# Substitutions in a minibinder against a GIY-YIG catalytic domain-containing protein

The target is a GIY-YIG catalytic domain-containing protein.

Target sequence: MTINELTPKPTVKLQFKLVSFKTVPQENGCYILTTFDNTILYIGLATNLNKRFKQHLDNPEKTNPTSEGKAIWFYFTTFDPRNLQKLERTWLNQFSDKHGRLPILNKVNSPIG

Starting binder sequence: QTIMELIEEFVDLGGEPYEPEVLAAIKAVKDAERAGDEVAARRARRREREVLERFIAELRRQQ

In silico complex, binder last:
């Protein structure tokens, strides 16, 4: 499944690199990490997209290569904070309906600590 | 240098995000691997590397 098959589509595409950091707004939103050819690797939400972007850049679990490729693009859309979970779930459900699984990077539950 | 590192460098140097020749090379590798045709897959991976290296060399000359 590629980014172009999602409804609604994210509104902004940035390179997943530090050079994009100042362009990512400090706003609520949902986002997607993809390969160069737009294969979806991770779907998430954040109350602060800018902070979340930097956290992921510093996190090898998001930057290291996977069997499906490496995160090259950061797609996002700002969204109503009361509906972030609905949008994230909508995208995850669309992916799961097609693939029978979560995106490869969403399969890891992060315990507290 | 791995293919993933070449893709990353292509993008870092300002390569077109939807460059059709790069996308076609990636698709050719995926199609050959899905078909289980290892001869075709090795050819496609070599072609993918050659395409990326050519674009990178061109982008470096433009710097």
């Amino acid at each position: 499944m590629t980014i172009n098959e999602l409804t609604p589509k994210p509104t902004v595409k940035l390179q997943f690199k530090l050079v994009s950091f100042k362009t990512v707004p400090q706003e609520n939103g949902c986002y997607i990490l993809t390969t160069f050819d737009n294969t979806i690797l991770y779907i998430g939400l954040a109350t602060n997209l800018n902070k979340r972007f930097k956290q992921h850049l510093d996190n090898p679990e998001k930057t290291n290569p996977t069997s499906e490729g490496k995160a090259i693009w950061f797609y996002f859309t700002t969204f109503d904070p009361r509906n972030l979970q609905k949008l994230e779930r909508t995208w995850l459900n669309q992916f799961s309906d097609k693939h029978g699984r979560l995106p490869i990077l969403n399969k890891v539950n992060s315990p507290i600590g | 240098q791995t293919i993933m590192e070449l893709i990353e460098e292509f993008v870092d140097l300002g390569g077109e995000p939807y460059e059709p020749e790069v996308l076609a090379a990636i698709k050719a590798v995926k199609d050959a691997e899905r078909a289980g045709d290892e001869v075709a897959a090795r050819r496609a991976r070599r072609r993918e590397r050659e395409v990326l290296e050519r674009f990178i060399a061109e982008l470096r000359r433009q710097q």

All structures and binding effects described here, however reasonable they seem, are computed predictions and not measurements.

## Y18D, L23F and K30Y

The first variant alters helix 2 of the starting design, which is the current lead. Binder Y18 lies against target K13 and hydrogen-bonds to it, L23 rests on target F36 and D37, and K30 forms a salt bridge with target D37 and a hydrogen bond with T39. Predicted binding is far weaker, and the lead is kept. The variant cannot be placed reliably on the target. Lost charge pairing and crowding by phenylalanine are both plausible causes, but their effects cannot be separated.

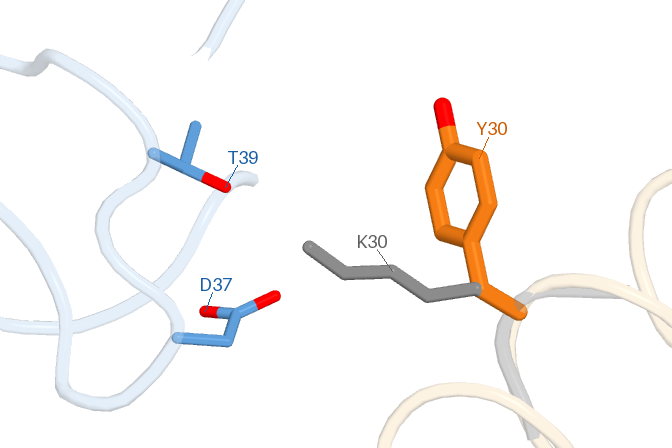
K30Y overlaid on the earlier design's pose, with the old side chain in gray, the new one in orange and target D37 and T39 in blue. Dashes in these pictures mark polar contacts in a single prediction; the text goes by what most predictions agree on, which may be fewer bonds.

## K27D and K30H

Two lysines in the binder's helix 2 are replaced: K27, which has no persistent target contact, and K30, the partner of target D37 and T39. This variant is a much poorer predicted binder and is set aside. No dependable bound arrangement emerges. Histidine is shorter than lysine and mostly neutral, while aspartate adds negative charge, so the pair probably suits the acidic D37 less well.

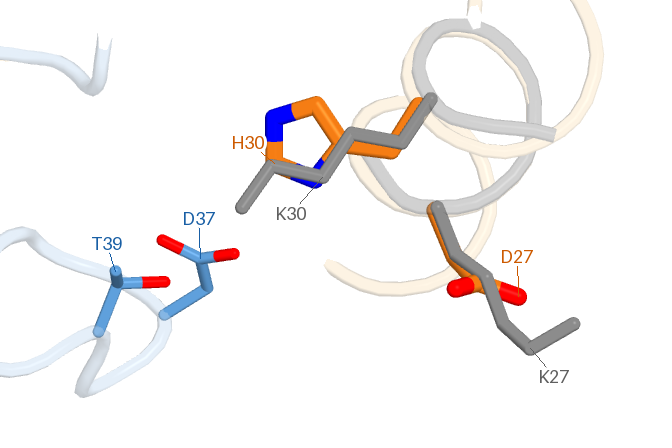
K30H and K27D superposed on the earlier pose, with target D37 and T39.

## E16D

Binder E16, in helix 2, only grazes target F36, and aspartate shortens it while preserving its charge. The modelled interaction gets weaker, so glutamate stays. D16 grazes F36 too, while binder Y18 loses its packing against target K13. These small differences do not clearly explain the result, although aspartate's lower helix propensity may contribute.

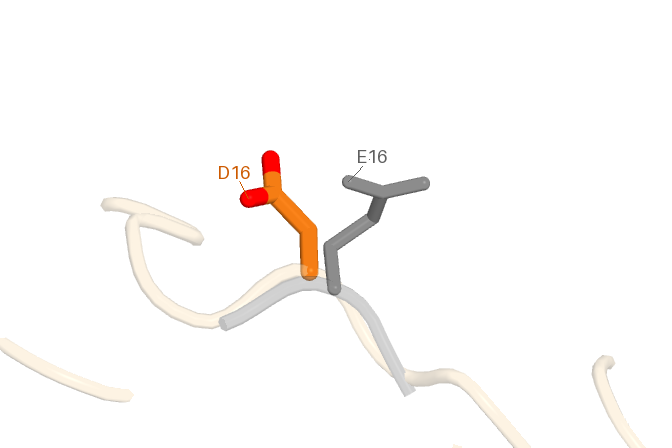
E16D, with no target residue near enough to be drawn.

## V11Y

In helix 1, binder V11 nestles among target Q15, F36 and W73. With tyrosine in its place, the design is predicted to bind far worse and is dropped. Its position on the target is uncertain. The likely reason is steric: a space that suits a compact, nonpolar valine may not admit a large phenolic ring.

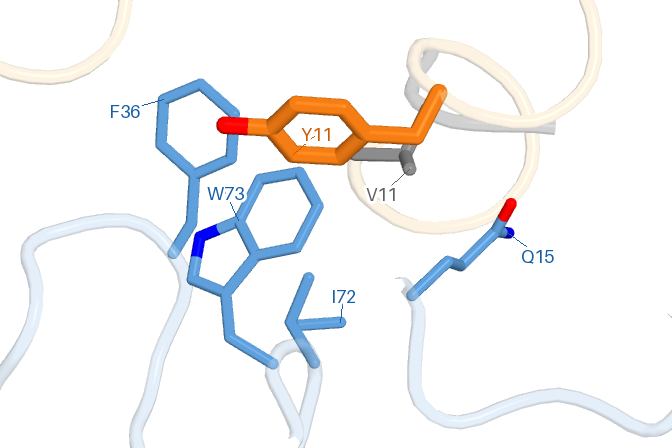
V11Y overlaid on the earlier pose, among target Q15, F36, I72 and W73.

## F10V and V11K

This variant shrinks binder F10, which leans on target F36 from helix 1, and puts lysine in place of V11 beside target Q15, F36 and W73. Predicted binding is essentially unchanged, and the current lead is retained. The binder, however, docks differently. V10 has no lasting contact, while K11 hydrogen-bonds to the backbone of target L45, lies against target R52 despite their like charges, and makes a backbone hydrogen bond to target Q55. The result therefore does not show that the original site tolerates lysine.

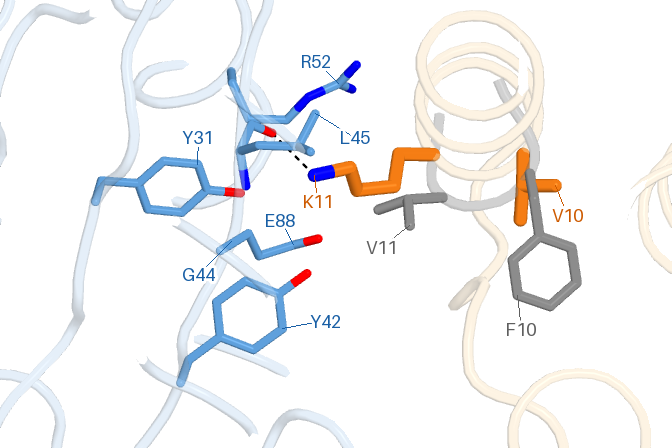
V11K and F10V, with the old binder overlaid on the new pose beside target Y31, Y42, G44, L45, R52 and E88.

## V11H, D12Q and P17Y

Here binder V11 changes together with its helix 1 neighbour D12, which hydrogen-bonds to target Q15 and forms a salt bridge with K17. The third substitution replaces binder P17 in helix 2, which, like V11, touches target W73. The modelled interaction gets much weaker, and none of the three is kept. With no reliable complex to inspect, extra bulk near W73 and loss of the negative charge facing K17 remain competing explanations.

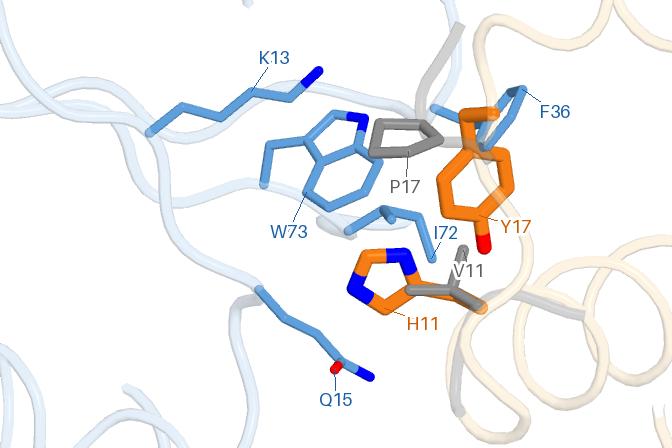
V11H and P17Y superposed on the earlier pose, with target K13, Q15, F36, I72 and W73.

## D12L

Leucine alone now replaces binder D12, the polar partner of target Q15 and K17. The result is a far poorer predicted binder, which is not carried forward. Its binding mode is unresolved, but a leucine side chain can form neither a hydrogen bond nor a salt bridge, which suggests that the carboxylate matters here.

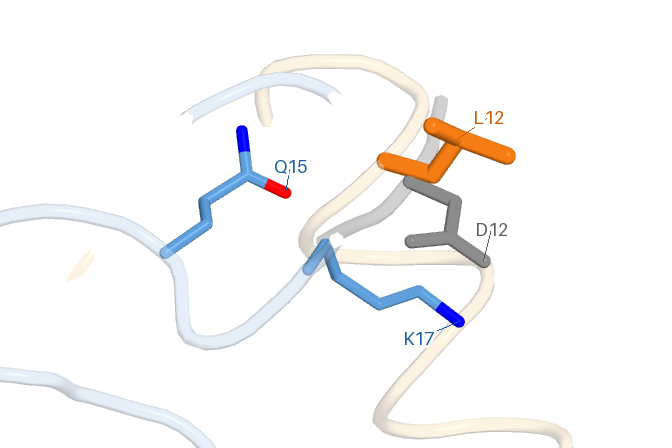
D12L beside target Q15 and K17.

## I26F

Binder I26 sits in helix 2 against target F36 and D37, and phenylalanine keeps it hydrophobic while changing its size and shape. Predicted binding is much weaker, so isoleucine remains. The variant has no well-defined placement. A rigid ring probably fits poorly where the branched aliphatic chain lies, implying that hydrophobicity alone is insufficient.

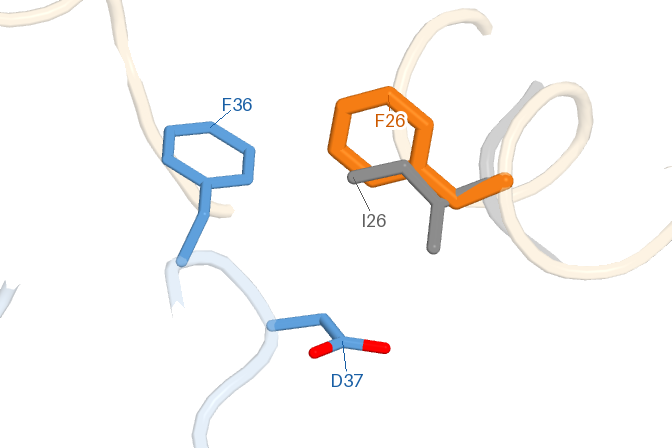
I26F beside target F36 and D37.

## D12E, E16A and V22L

These substitutions lengthen binder D12, which engages target Q15 and K17, trim E16 at the fringe of target F36, and enlarge V22, which rests on F36 from helix 2. The variant is predicted to bind worse and is discarded. A16 still skims F36 and L22 still lies against it, but E12 only brushes K17, without the former hydrogen bond or salt bridge. The length of the acid thus seems to matter, although this variant does not isolate it.

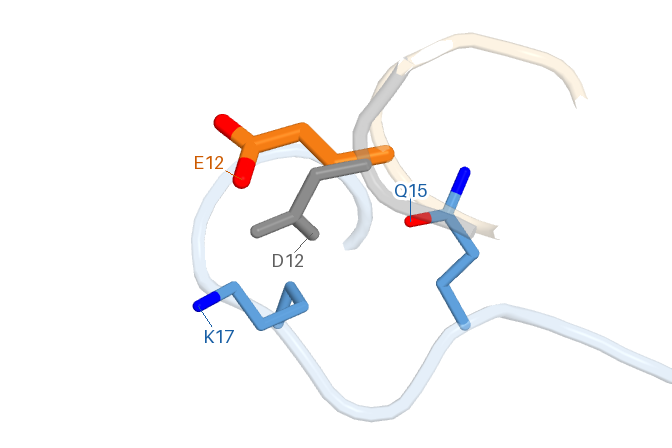
D12E with target Q15 and K17.

## E8S and V11L

In helix 1, binder E8 forms salt bridges with target K17 and K70, while V11 occupies the space by target Q15, F36 and W73. With serine and leucine at these positions, the modelled interaction gets far weaker, and the lead stands. The new contacts cannot be assigned with confidence. Serine lacks the charge to pair with lysine and leucine may overfill the valine site, so either could be responsible.

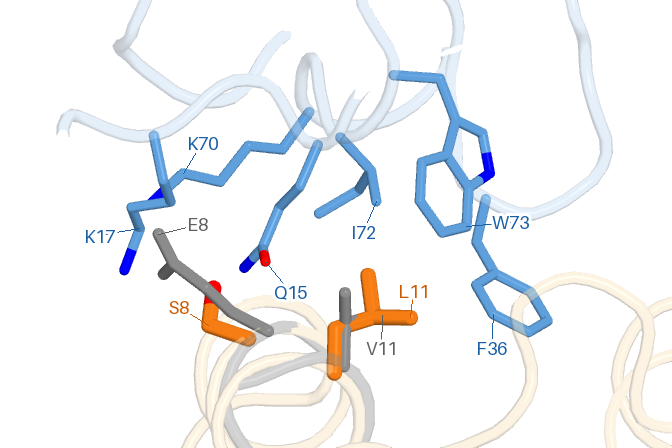
V11L and E8S overlaid on the earlier pose, with target Q15, K17, F36, K70, I72 and W73.

## T2S, I3V and M4L

Near the binder's N terminus, loop residue T2 and helix 1 residue I3 make no sustained target contact, whereas M4 lies against target loop residues P65, G69 and K70. Predicted binding is stronger, and this variant becomes the current lead. S2 and V3 remain off the interface, and L4 touches P65 and K70 but not G69. Binder Y18 also loses its packing against target K13, so that loss alone is unlikely to explain the E16D result. The contacts do not account for the gain, and no single substitution can be credited.

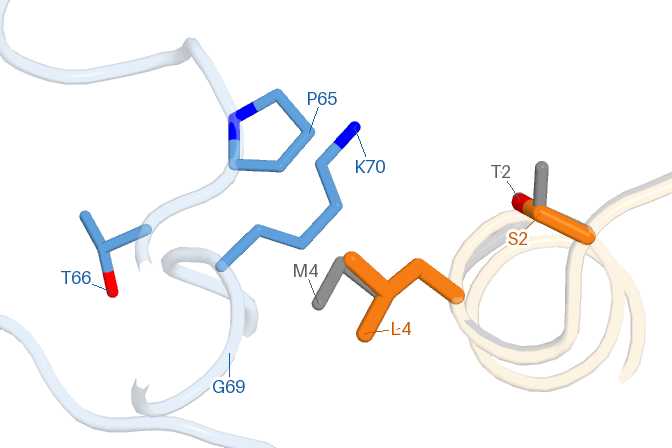
M4L and T2S, with target P65, T66, G69 and K70.

## V11N, V22M and L23N

All three binder positions border target F36, with V11 also meeting target Q15 and W73, and L23 meeting target D37. The variant is predicted to bind far worse than the current lead and is abandoned. It finds no convincing docking position. Placing polar asparagines against an aromatic surface probably costs hydrophobic packing, though the longer methionine may also contribute.

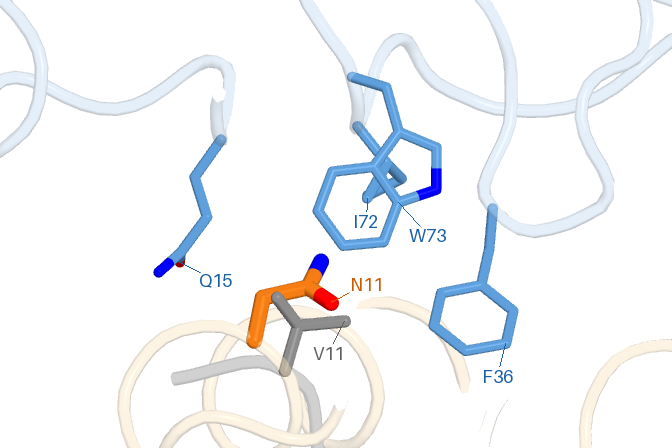
V11N among target Q15, F36, I72 and W73.

## K30Q

Glutamine replaces binder K30, which pairs with target D37 and hydrogen-bonds to T39. Predicted binding is far weaker, and lysine is retained. The bound geometry is uncertain. Since glutamine can still donate hydrogen bonds, lysine's positive charge and reach are probably what count, a reading consistent with the variants containing K30Y and K30H.

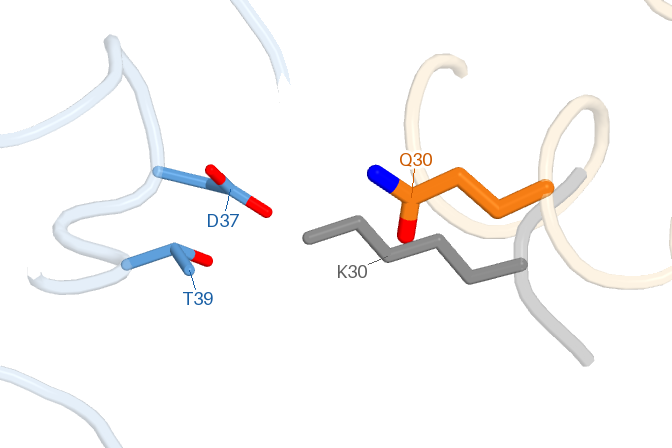
K30Q beside target D37 and T39.

## F10M and Y18E

Two aromatic binder residues are exchanged: F10, which contacts target F36, and Y18, which still hydrogen-bonds to target K13. This gives a much poorer predicted binder, and neither substitution is adopted. Glutamate could in principle pair with K13, but no trustworthy complex supports that idea. Losing either ring might disturb the interface or the binder's own packing.

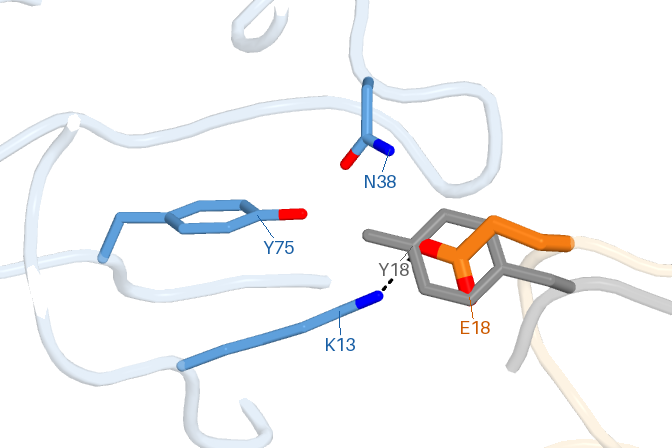
Y18E with target K13, N38 and Y75.

## E8R, D12A and I26R

In the current lead, binder E8 forms a salt bridge with target K70, D12 engages target Q15 and K17, and I26 adjoins target F36 and D37. Replacing all three makes the modelled interaction much weaker, so the lead is unchanged. No clear binding mode is found. The variant removes acids that face target lysines, may add repulsion at K70 and puts a charge beside F36, any of which could be costly.

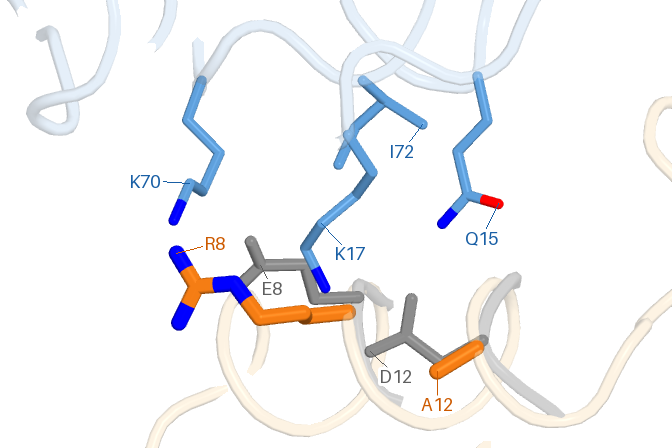
E8R and D12A superposed on the earlier pose, with target Q15, K17, K70 and I72.

## P17Q

Binder P17, early in helix 2, rests against target W73. With glutamine there, the design is predicted to bind better and takes over as the current lead. Q17 has no stable target contact, but binder E19 now lies against target F36. Removing proline's backbone constraint may let the start of the helix settle differently, which would make the benefit indirect.

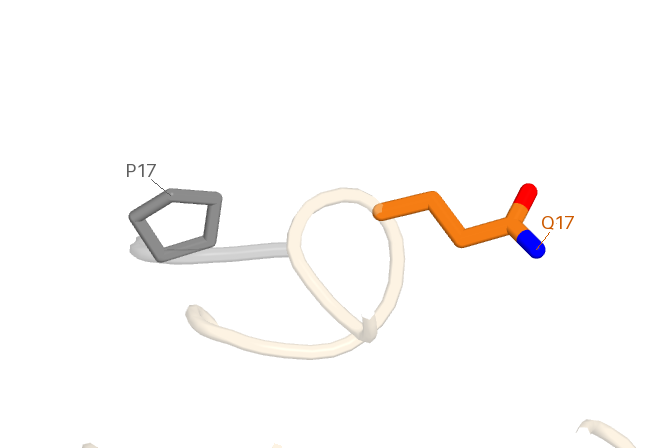
P17Q, with the old binder overlaid on the new pose and no target residue near enough to be drawn.

## L4E and E48R

Binder L4, in helix 1, touches target P65 and K70, while E48, in helix 3, has no regular contact with the target. The modelled interaction gets stronger, and both substitutions are kept. E4 lies along P65, G69 and K70, regaining the G69 contact that methionine makes in the starting design, and R48 stays off the interface. An acid near K70 may be electrostatically favorable, but E4 shows no salt bridge, and a contribution from E48R cannot be excluded.

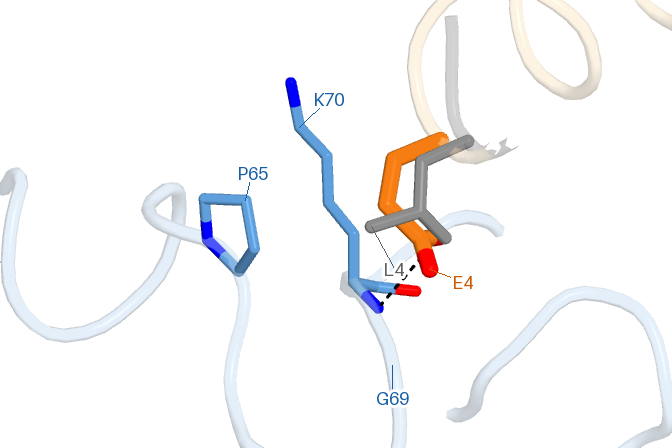
L4E beside target P65, G69 and K70.

## The resulting design: T2S, I3V, M4E, P17Q and E48R

This last variant is the best overall. It is predicted to bind far better than the starting design, and its interface is modelled with confidence.

Final binder sequence: QSVEELIEEFVDLGGEQYEPEVLAAIKAVKDAERAGDEVAARRARRRRREVLERFIAELRRQQ

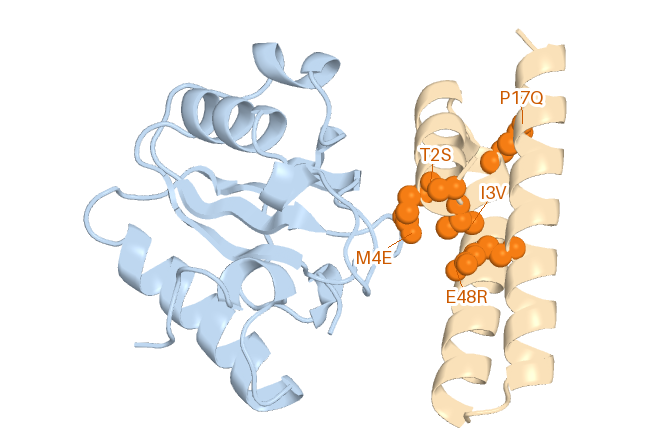
The whole final complex, with the target in pale blue, the binder in pale orange and the side chains that differ from the start as orange spheres.

## What this target wants from a binder

The predictions favor a closely fitted hydrophobic surface around target F36, I72 and W73, supplied by binder I7, F10, V11, V22, L23 and I26, with E19 also touching F36. Compact valine at position 11 and branched isoleucine at 26 are preferred over the aromatic replacements tested singly. Evidence for the other positions comes only from contacts or combined substitutions.

Around this patch, the predictions favor complementary charges: a short acid at binder position 12 for target Q15 and K17, lysine at 30 for target D37 and T39, and, less directly tested, glutamate at 8 for target K70. Neutralizing these residues, or adding bulk or polarity to the hydrophobic group, generally accompanies weaker predicted binding and is best avoided. The predicted gains come from changes outside this core, including glutamine in place of proline at binder position 17 and, together with E48R, glutamate at position 4 along the target's P65–K70 loop.